Scientist: The target is a hydrophobin from Hymenochaetales, with this sequence: MRFNQILTVSFIYLATGAFAQQCNQGGGFFSCSDAQTACNSVTTGTIKLGNQETARQIGGFGSAQVWLTRAKTSATNGNMHDLCVDIFNSCCAGQSFAQKSTIALQNGEQGSVQIIPS

The starting minibinder is: SVRLTYLEDGDYELTYNPEEDEGLSEEEFRELIRRTARRIAEETYRRKGYAKNDPRLANRVYERAMRVFTRNFEYEEQALAQIIAQEIARVLSE

Predicted starting complex, target first:
């Protein structure tokens, strides 16, 4: 079908152009009301992972979980709550549901904060 | 134009009008996804009675829409999945 060729070009452009929206990365859906509550449960304090710990659930509620993933075993950034809220504001704006959504850690740290379905 | 045909057992098939084989723009493709998702959601709601905000509704609509579109279009599956998820979330928030 000829529209496959048009769709392929549009999808490639959209996939690369959707870089600013780290939303809906596959898997099941969580409710955005649960995600809001889950983000509110994340500490505003410093979170440190153990030496062998590459991921930790740092918040959750109902259908939504908040996870911290790192290449290194510790995070000293005290804004994991704010990163979760940033994901929520970007991926849940005007929506009842979202899929796995991710924001990278900043300030030279490796890793990410994710909201995923339970 | 593209027609959505309901099959038995809650399945769906897209059929393409060969006289209009000029392809779809992005906007036309997204509208097709929304139209398909609304129909699947209406049937799912009637059959299962899920609450509007129940993630099981969203998950079922997504699973079925993915099957419809992956059977009928050649494209990068991960990019399609992301667009379908976005349009379903929009439709179910109405």
């Amino acid at each position: 079908m000829r529209f496959n060729q048009i769709l392929t070009v549009s999808f490639i452009y959209l996939a690369t152009g959707a870089f600013a929206q780290q939303c809906n990365q596959g898997g099941g859906f969580f409710s955005c009301s649960d995600a809001q509550t889950a983000c509110n449960s994340v500490t505003t304090g410093t979170i440190k992972l153990g030496n062998q710990e590459t991921a930790r659930q740092i918040g959750g509620f109902g259908s939504a979980q908040v996870w911290l993933t790192r290449a290194k075993t510790s995070a000293t950034n005290g804004n994991m709550h704010d990163l979760c809220v940033d994901i929520f504001n970007s991926c849940c704006a005007g929506q009842s549901f979202a899929q796995k959504s991710t924001i990278a850690l900043q300030n030279g740290e490796q890793g990410s904060v994710q909201i995923i379905p339970s | 134009s593209v027609r959505l045909t309901y099959l038995e057992d809650g399945d769906y098939e897209l059929t393409y009008n060969p006289e209009e084989d000029e392809g779809l723009s992005e906007e036309e493709f997204r509208e097709l996804i929304r139209r398909t998702a609304r129909r699947i959601a209406e049937e799912t709601y009637r059959r299962k009675g899920y609450a509007k905000n129940d993630p099981r509704l969203a998950n079922r609509v997504y699973e079925r829409a993915m099957r419809v579109f992956t059977r009928n279009f050649e494209y990068e599956e991960q990019a399609l999945a992301q667009i379908i998820a976005q349009e379903i979330a929009r439709v179910l928030s109405e």

Every structure and binding outcome we discuss is computed, not measured.

The first candidate changes the binder's D to N at position 54 and L to I at position 80. How does it fare?

Colleague: Predicted affinity is much lower. Loop residue D54 only grazes target F97, and L80 in helix 3 has no stable target contact. The candidate has no reliable pose, and those sparse contacts don't explain why. The starting design remains our template.

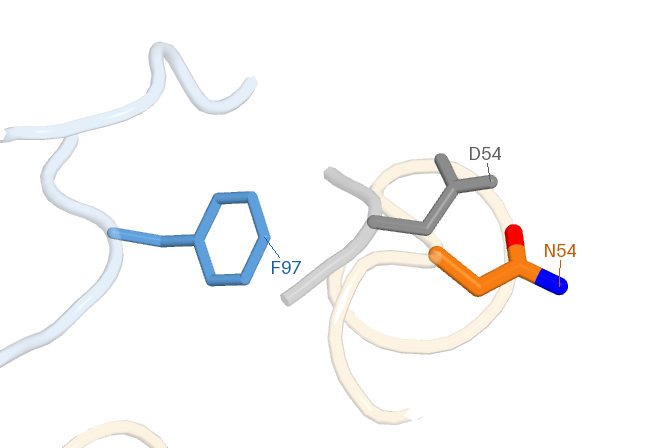
D to N at position 54 near target F97, with the old side chain gray, the new one orange and target residues blue. These views use one predicted model apiece and draw its polar contacts as dashes; the discussion ignores those that don't recur across predictions.

Scientist: What about Y to R at position 16, P to E at 55 and A to M at 89?

Colleague: That is predicted to be deleterious. In the template, Y16 in strand 2 rests against target F3, P55 in helix 2 against target F97, and A89 in helix 3 against target Q95. The candidate's placement is uncertain. Putting charges beside aromatic rings may be costly, but the substitutions can't be judged separately.

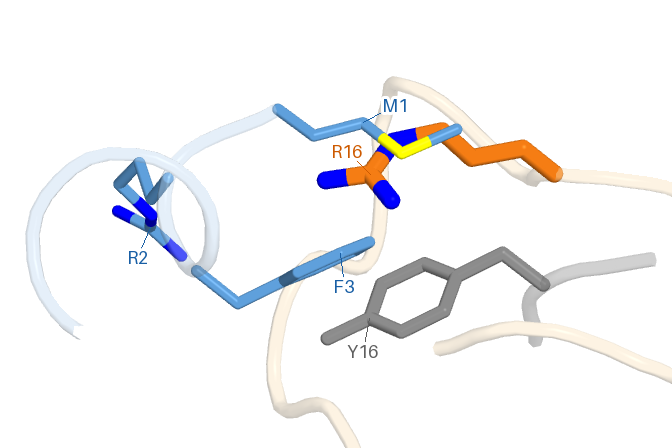
Y to R at position 16, overlaid on the template's pose, with target M1, R2 and F3.

Scientist: Suppose we take G to D at position 23, P to D at 55 and S to K at 93.

Colleague: The modelled interaction gets far weaker, with no dependable pose. Binder G23, in a loop, has no steady target contact, while S93 in helix 3 touches target Q95 and hydrogen-bonds to the backbone of target S96. A long lysine may not reproduce that bond, and aspartate seems a poor partner for target F97.

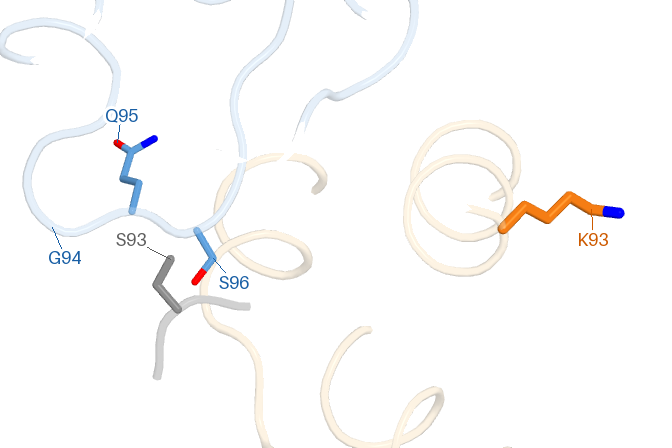
S to K at position 93, overlaid on the template's pose, with target G94, Q95 and S96.

Scientist: And E to R at position 22 with S to D at 93?

Colleague: The pair is predicted to be harmful, and the binder's position becomes unclear. Loop residue E22 has no regular partner on the target. Aspartate lacks the hydroxyl of binder S93, so it may disturb the bond to target S96, though the charge reversal at 22 could also matter.

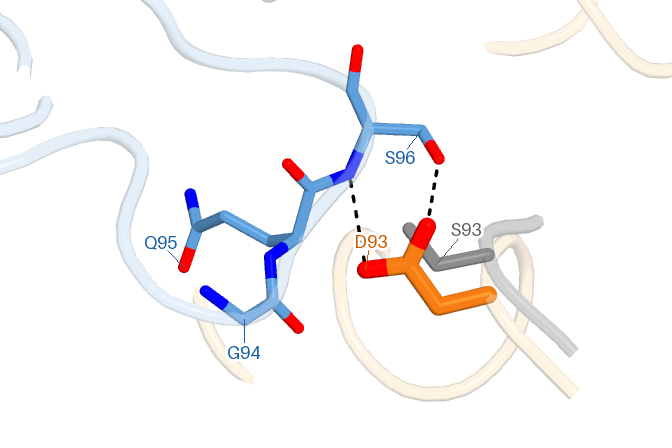
S to D at position 93 beside target G94, Q95 and S96.

Scientist: How about Y to I at position 16, F to Y at 29 and Q to S at 82?

Colleague: Predicted affinity is lower, and no clear pose emerges. In the template, Y16 meets target F3, and the binder's F29 in helix 1 meets target F11. Binder Q82 in helix 3 lies against target N24 and hydrogen-bonds to the backbone of target C23. Serine may be too short to reach, although the aromatic changes could contribute.

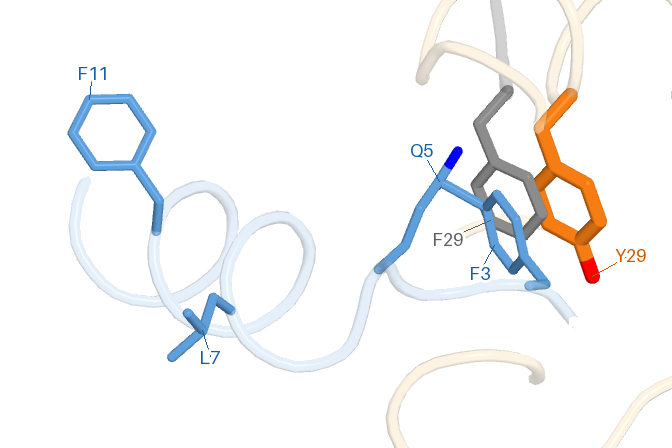
F to Y at binder position 29, with target F3, Q5, L7 and F11.

Scientist: What happens with P to N at position 55 and N to I at 59?

Colleague: The modelled interaction gets weaker, leaving the pose in doubt. Binder N59 in helix 2 sits against target F29 and hydrogen-bonds to its backbone, which an isoleucine side chain cannot do. Asparagine at 55 also puts a polar group where proline meets target F97. Either could be responsible.

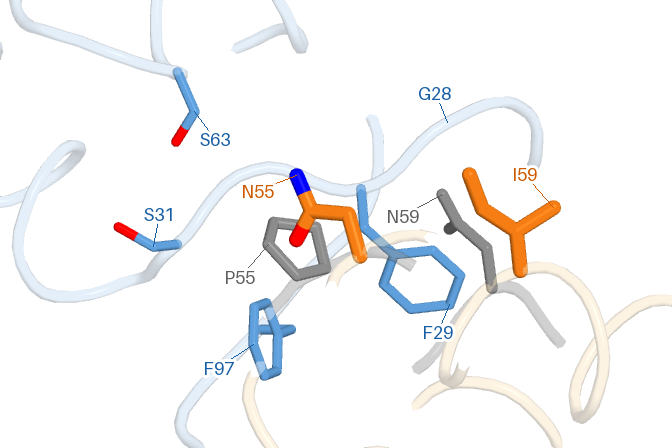
P to N at position 55 and N to I at 59, with target G28, F29, S31, S63 and F97.

Scientist: Take N to Y at position 53 and D to V at 54.

Colleague: They are predicted to be strongly deleterious. Both binder loop residues only skim target F97, with N53 also brushing target S31. The candidate can't be placed reliably. Such light contacts don't account for the loss, though asparagine and aspartate often help shape turns.

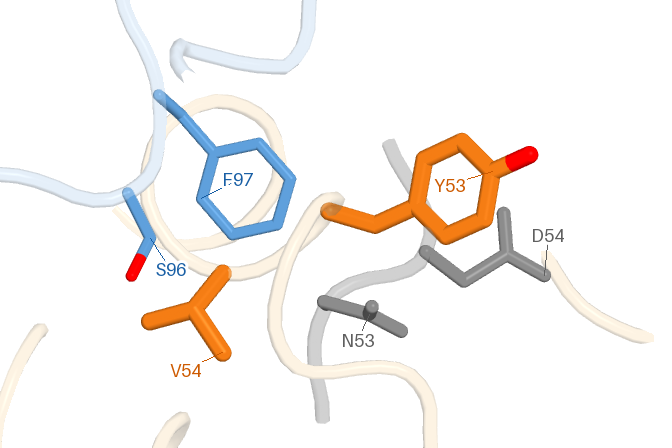
N to Y at position 53 and D to V at 54, overlaid on the template's pose, with target S96 and F97.

Scientist: What of P to V at position 55 with L to F at 57?

Colleague: Predicted affinity is much higher, and this becomes the template. Where P55 meets target F97, V55 nestles against target F29, F30, S63 and F97. The pose shifts, and binder Y75 gains a contact with target L7. Position 57, also in helix 2, has no stable target contact before or after. Valine's branched, nonpolar side chain plausibly suits this aromatic patch, but phenylalanine at 57 may help indirectly.

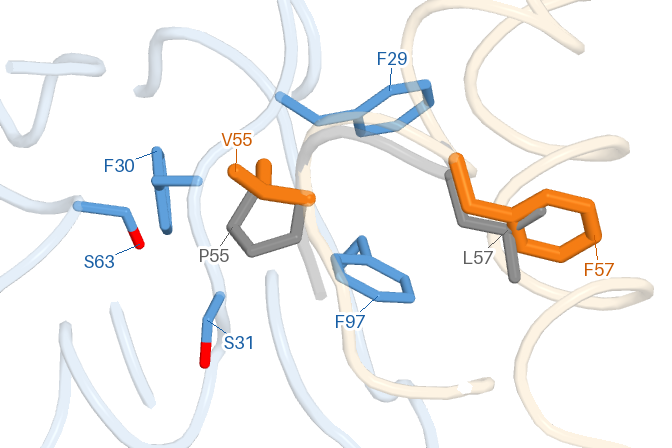
P to V at position 55 and L to F at 57, with target F29, F30, S31, S63 and F97.

Scientist: From there, what about F to Y at position 29 and N to F at 59?

Colleague: That is predicted to be very harmful, with no trustworthy pose. The binder's F29 has no steady target contact in this template, whereas N59 still touches target F29 and bonds to its backbone. Phenylalanine, like isoleucine, can't offer a side-chain hydrogen bond, which suggests a polar group is useful at 59.

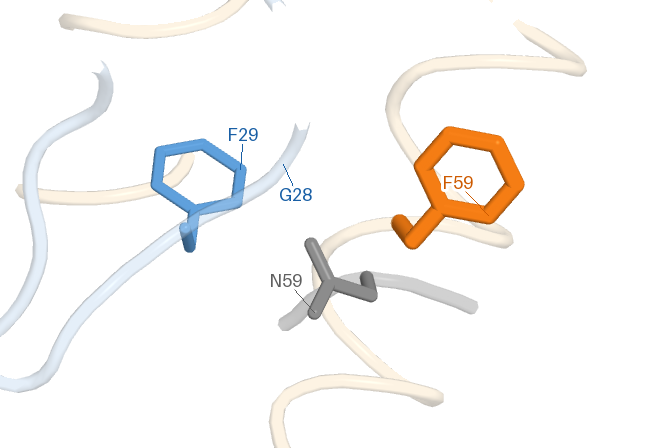
N to F at position 59, overlaid on the template's pose, with target G28 and F29.

Scientist: Consider G to D at position 23, E to D at 26 and V to D at 55.

Colleague: The modelled interaction gets much weaker, and the placement is unresolved. Binder G23 only brushes target R2, F3 and Q5, and E26 in helix 1 just reaches target F3. The likelier problem is at 55, where a carboxylate would have to shed water to take valine's place among the target's phenylalanines.

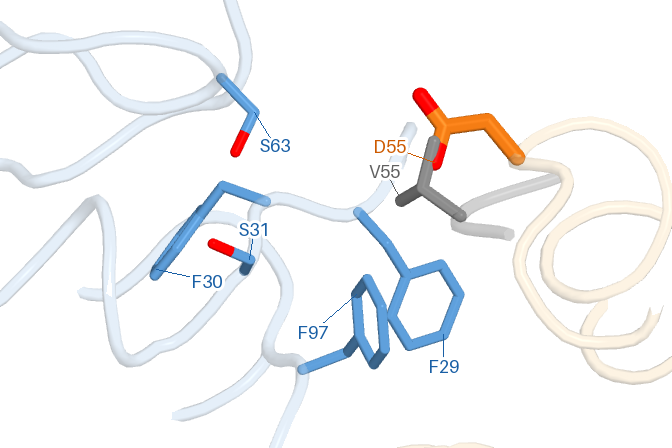
V to D at position 55, with target F29, F30, S31, S63 and F97.

Scientist: And S to G at position 1, G to L at 23 and E to A at 26?

Colleague: The combination is predicted to be beneficial and becomes the template. Binder position 1, in strand 1, has no steady target contact either way, and the faint contacts at 23 and 26 give way to no lasting ones. Alanine generally favors helices, but the contacts don't explain the gain.

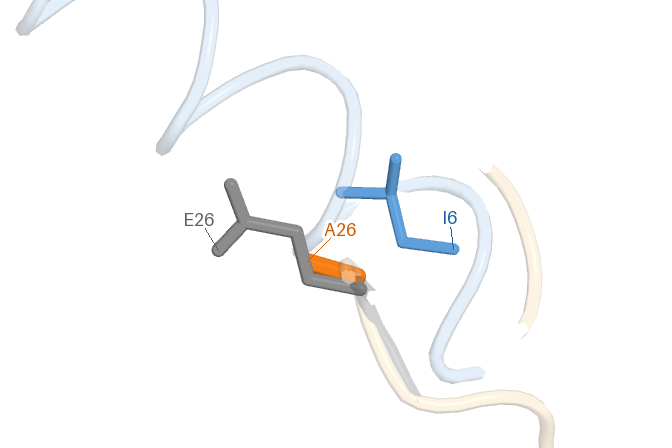
E to A at position 26, with the old binder overlaid on the new pose, near target I6.

Scientist: How do V to D at position 55, A to I at 58 and A to E at 85 fare?

Colleague: Predicted affinity is far lower, and no pose is convincing. In the template, V55 contacts target F30, S63 and F97, A58 in helix 2 fits against target F29 and F97, and A85 in helix 3 touches target N24 and Q99. A charge again replaces valine, and the larger side chains may crowd the space both alanines occupy.

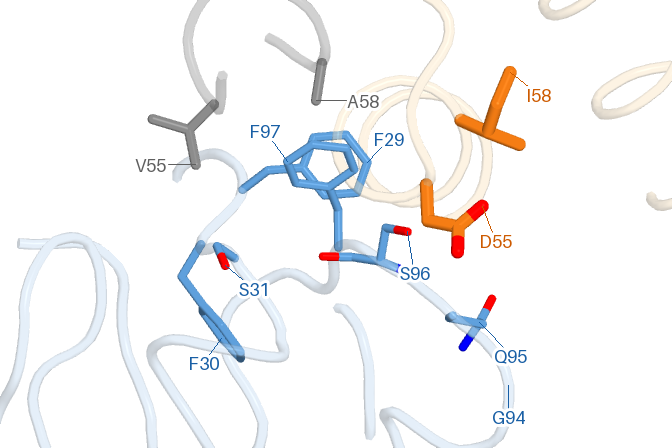
V to D at position 55 and A to I at 58, overlaid on the template's pose, with target F29, F30, S31, S96 and F97.

Scientist: What about L to G at position 23, A to V at 58 and S to A at 93?

Colleague: These are predicted to be highly deleterious. Binder position 23 still has no steady contact. V58 keeps alanine's partners, target F29 and F97, but A93 loses the contact with target Q95 and the bond to target S96. The pose shifts: binder Y62 gains target G27 and trades packing against target Q99 for a hydrogen bond, while binder A85 loses target Q99 and binder I88 loses target F29. Extra bulk at 58, the missing hydroxyl at 93, or both may be the cause.

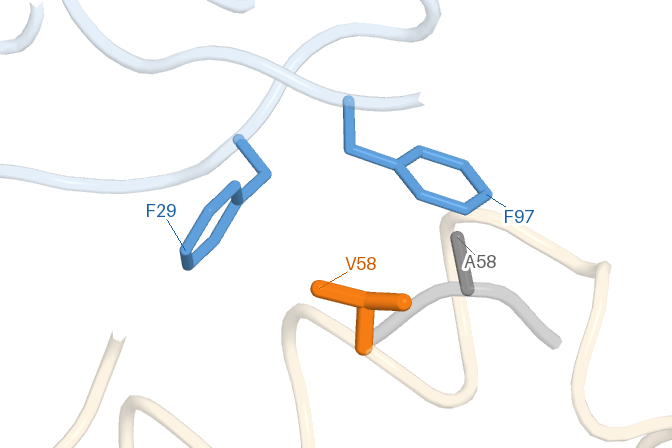
A to V at position 58 beside target F29 and F97.

Scientist: Suppose we pair L to M at position 4 with L to G at 23.

Colleague: That is predicted to be helpful, so it becomes the template. The pose shifts, but neither binder position 4, in strand 1, nor 23 holds a target contact before or after, leaving the gain unexplained. It does suggest that glycine at 23 was not the previous candidate's main problem.

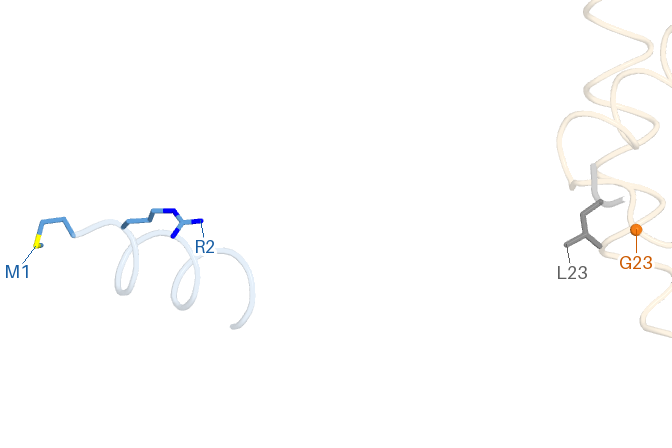
L to G at position 23, with target M1 and R2.

Scientist: What follows from Y to T at position 62 and I to T at 88?

Colleague: The modelled interaction becomes far weaker, without a credible pose. Binder Y62 in helix 2 lies across target G28, F29 and Q99, and I88 in helix 3 also presses on target F29. Smaller, more polar threonines would probably leave that ring poorly covered.

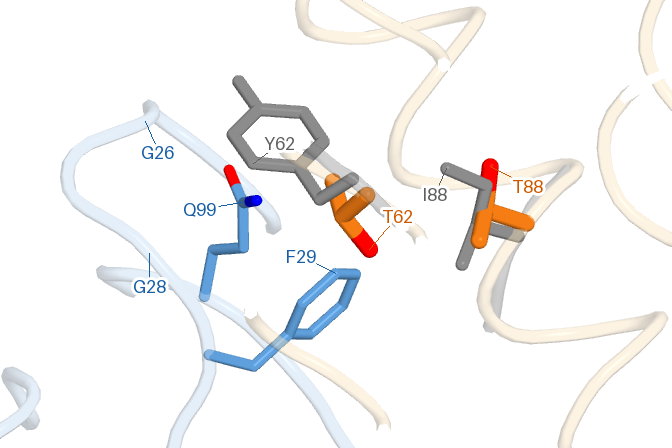
Y to T at position 62 and I to T at 88, overlaid on the template's pose, with target G26, G28, F29 and Q99.

Scientist: And K to V at position 52 with L to F at 92?

Colleague: Predicted affinity is much lower. Binder loop position 52 grazes target F97 with either residue, and F92 in helix 3 rests on that ring as L92 does. The pose shifts, perhaps to accommodate the bulkier phenylalanine, but the contacts alone don't explain the drop.

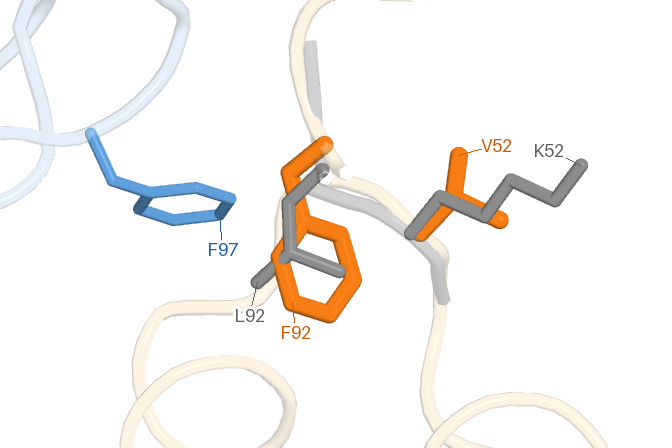
L to F at position 92 and K to V at 52, with the old binder overlaid on the new pose, beside target F97.

Scientist: Which design is best overall?

Colleague: The current template, whose predicted binding is far better than the start's and whose interface is modelled with confidence. It carries S to G at position 1, L to M at 4, E to A at 26, P to V at 55 and L to F at 57, with glycine restored at 23: GVRMTYLEDGDYELTYNPEEDEGLSAEEFRELIRRTARRIAEETYRRKGYAKNDVRFANRVYERAMRVFTRNFEYEEQALAQIIAQEIARVLSE

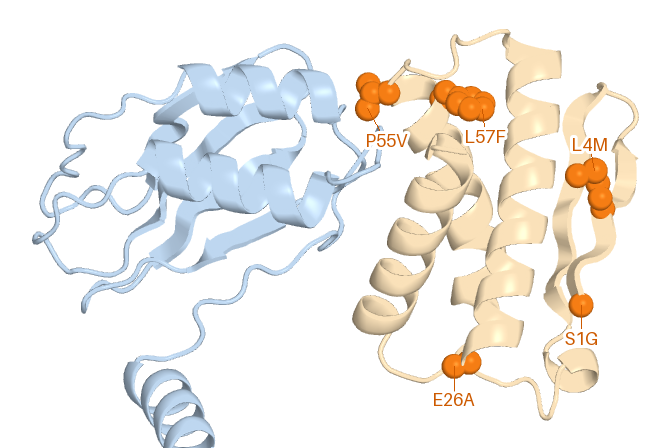
The final complex, with the target pale blue, the binder pale orange and side chains that differ from the start as orange spheres.

Scientist: So what does this target want from a binder?

Colleague: The predictions favor helices 2 and 3 covering the target's loops around F29 and F97. On the binder, that means compact, nonpolar V55, small A58, aliphatic I88 and L92, and aromatic Y62, with little A85 against target Q99. Binder N59, Q82 and S93 add hydrogen bonds to the backbone of target F29, C23 and S96, respectively.

They disfavor charged or polar residues at 55, extra bulk at 58 or 92, smaller polar residues at 62 and 88, replacing the hydrogen-bonding residues, and altering the loop at 52 to 54. Since substitutions always come in groups here, each single-position preference remains an inference.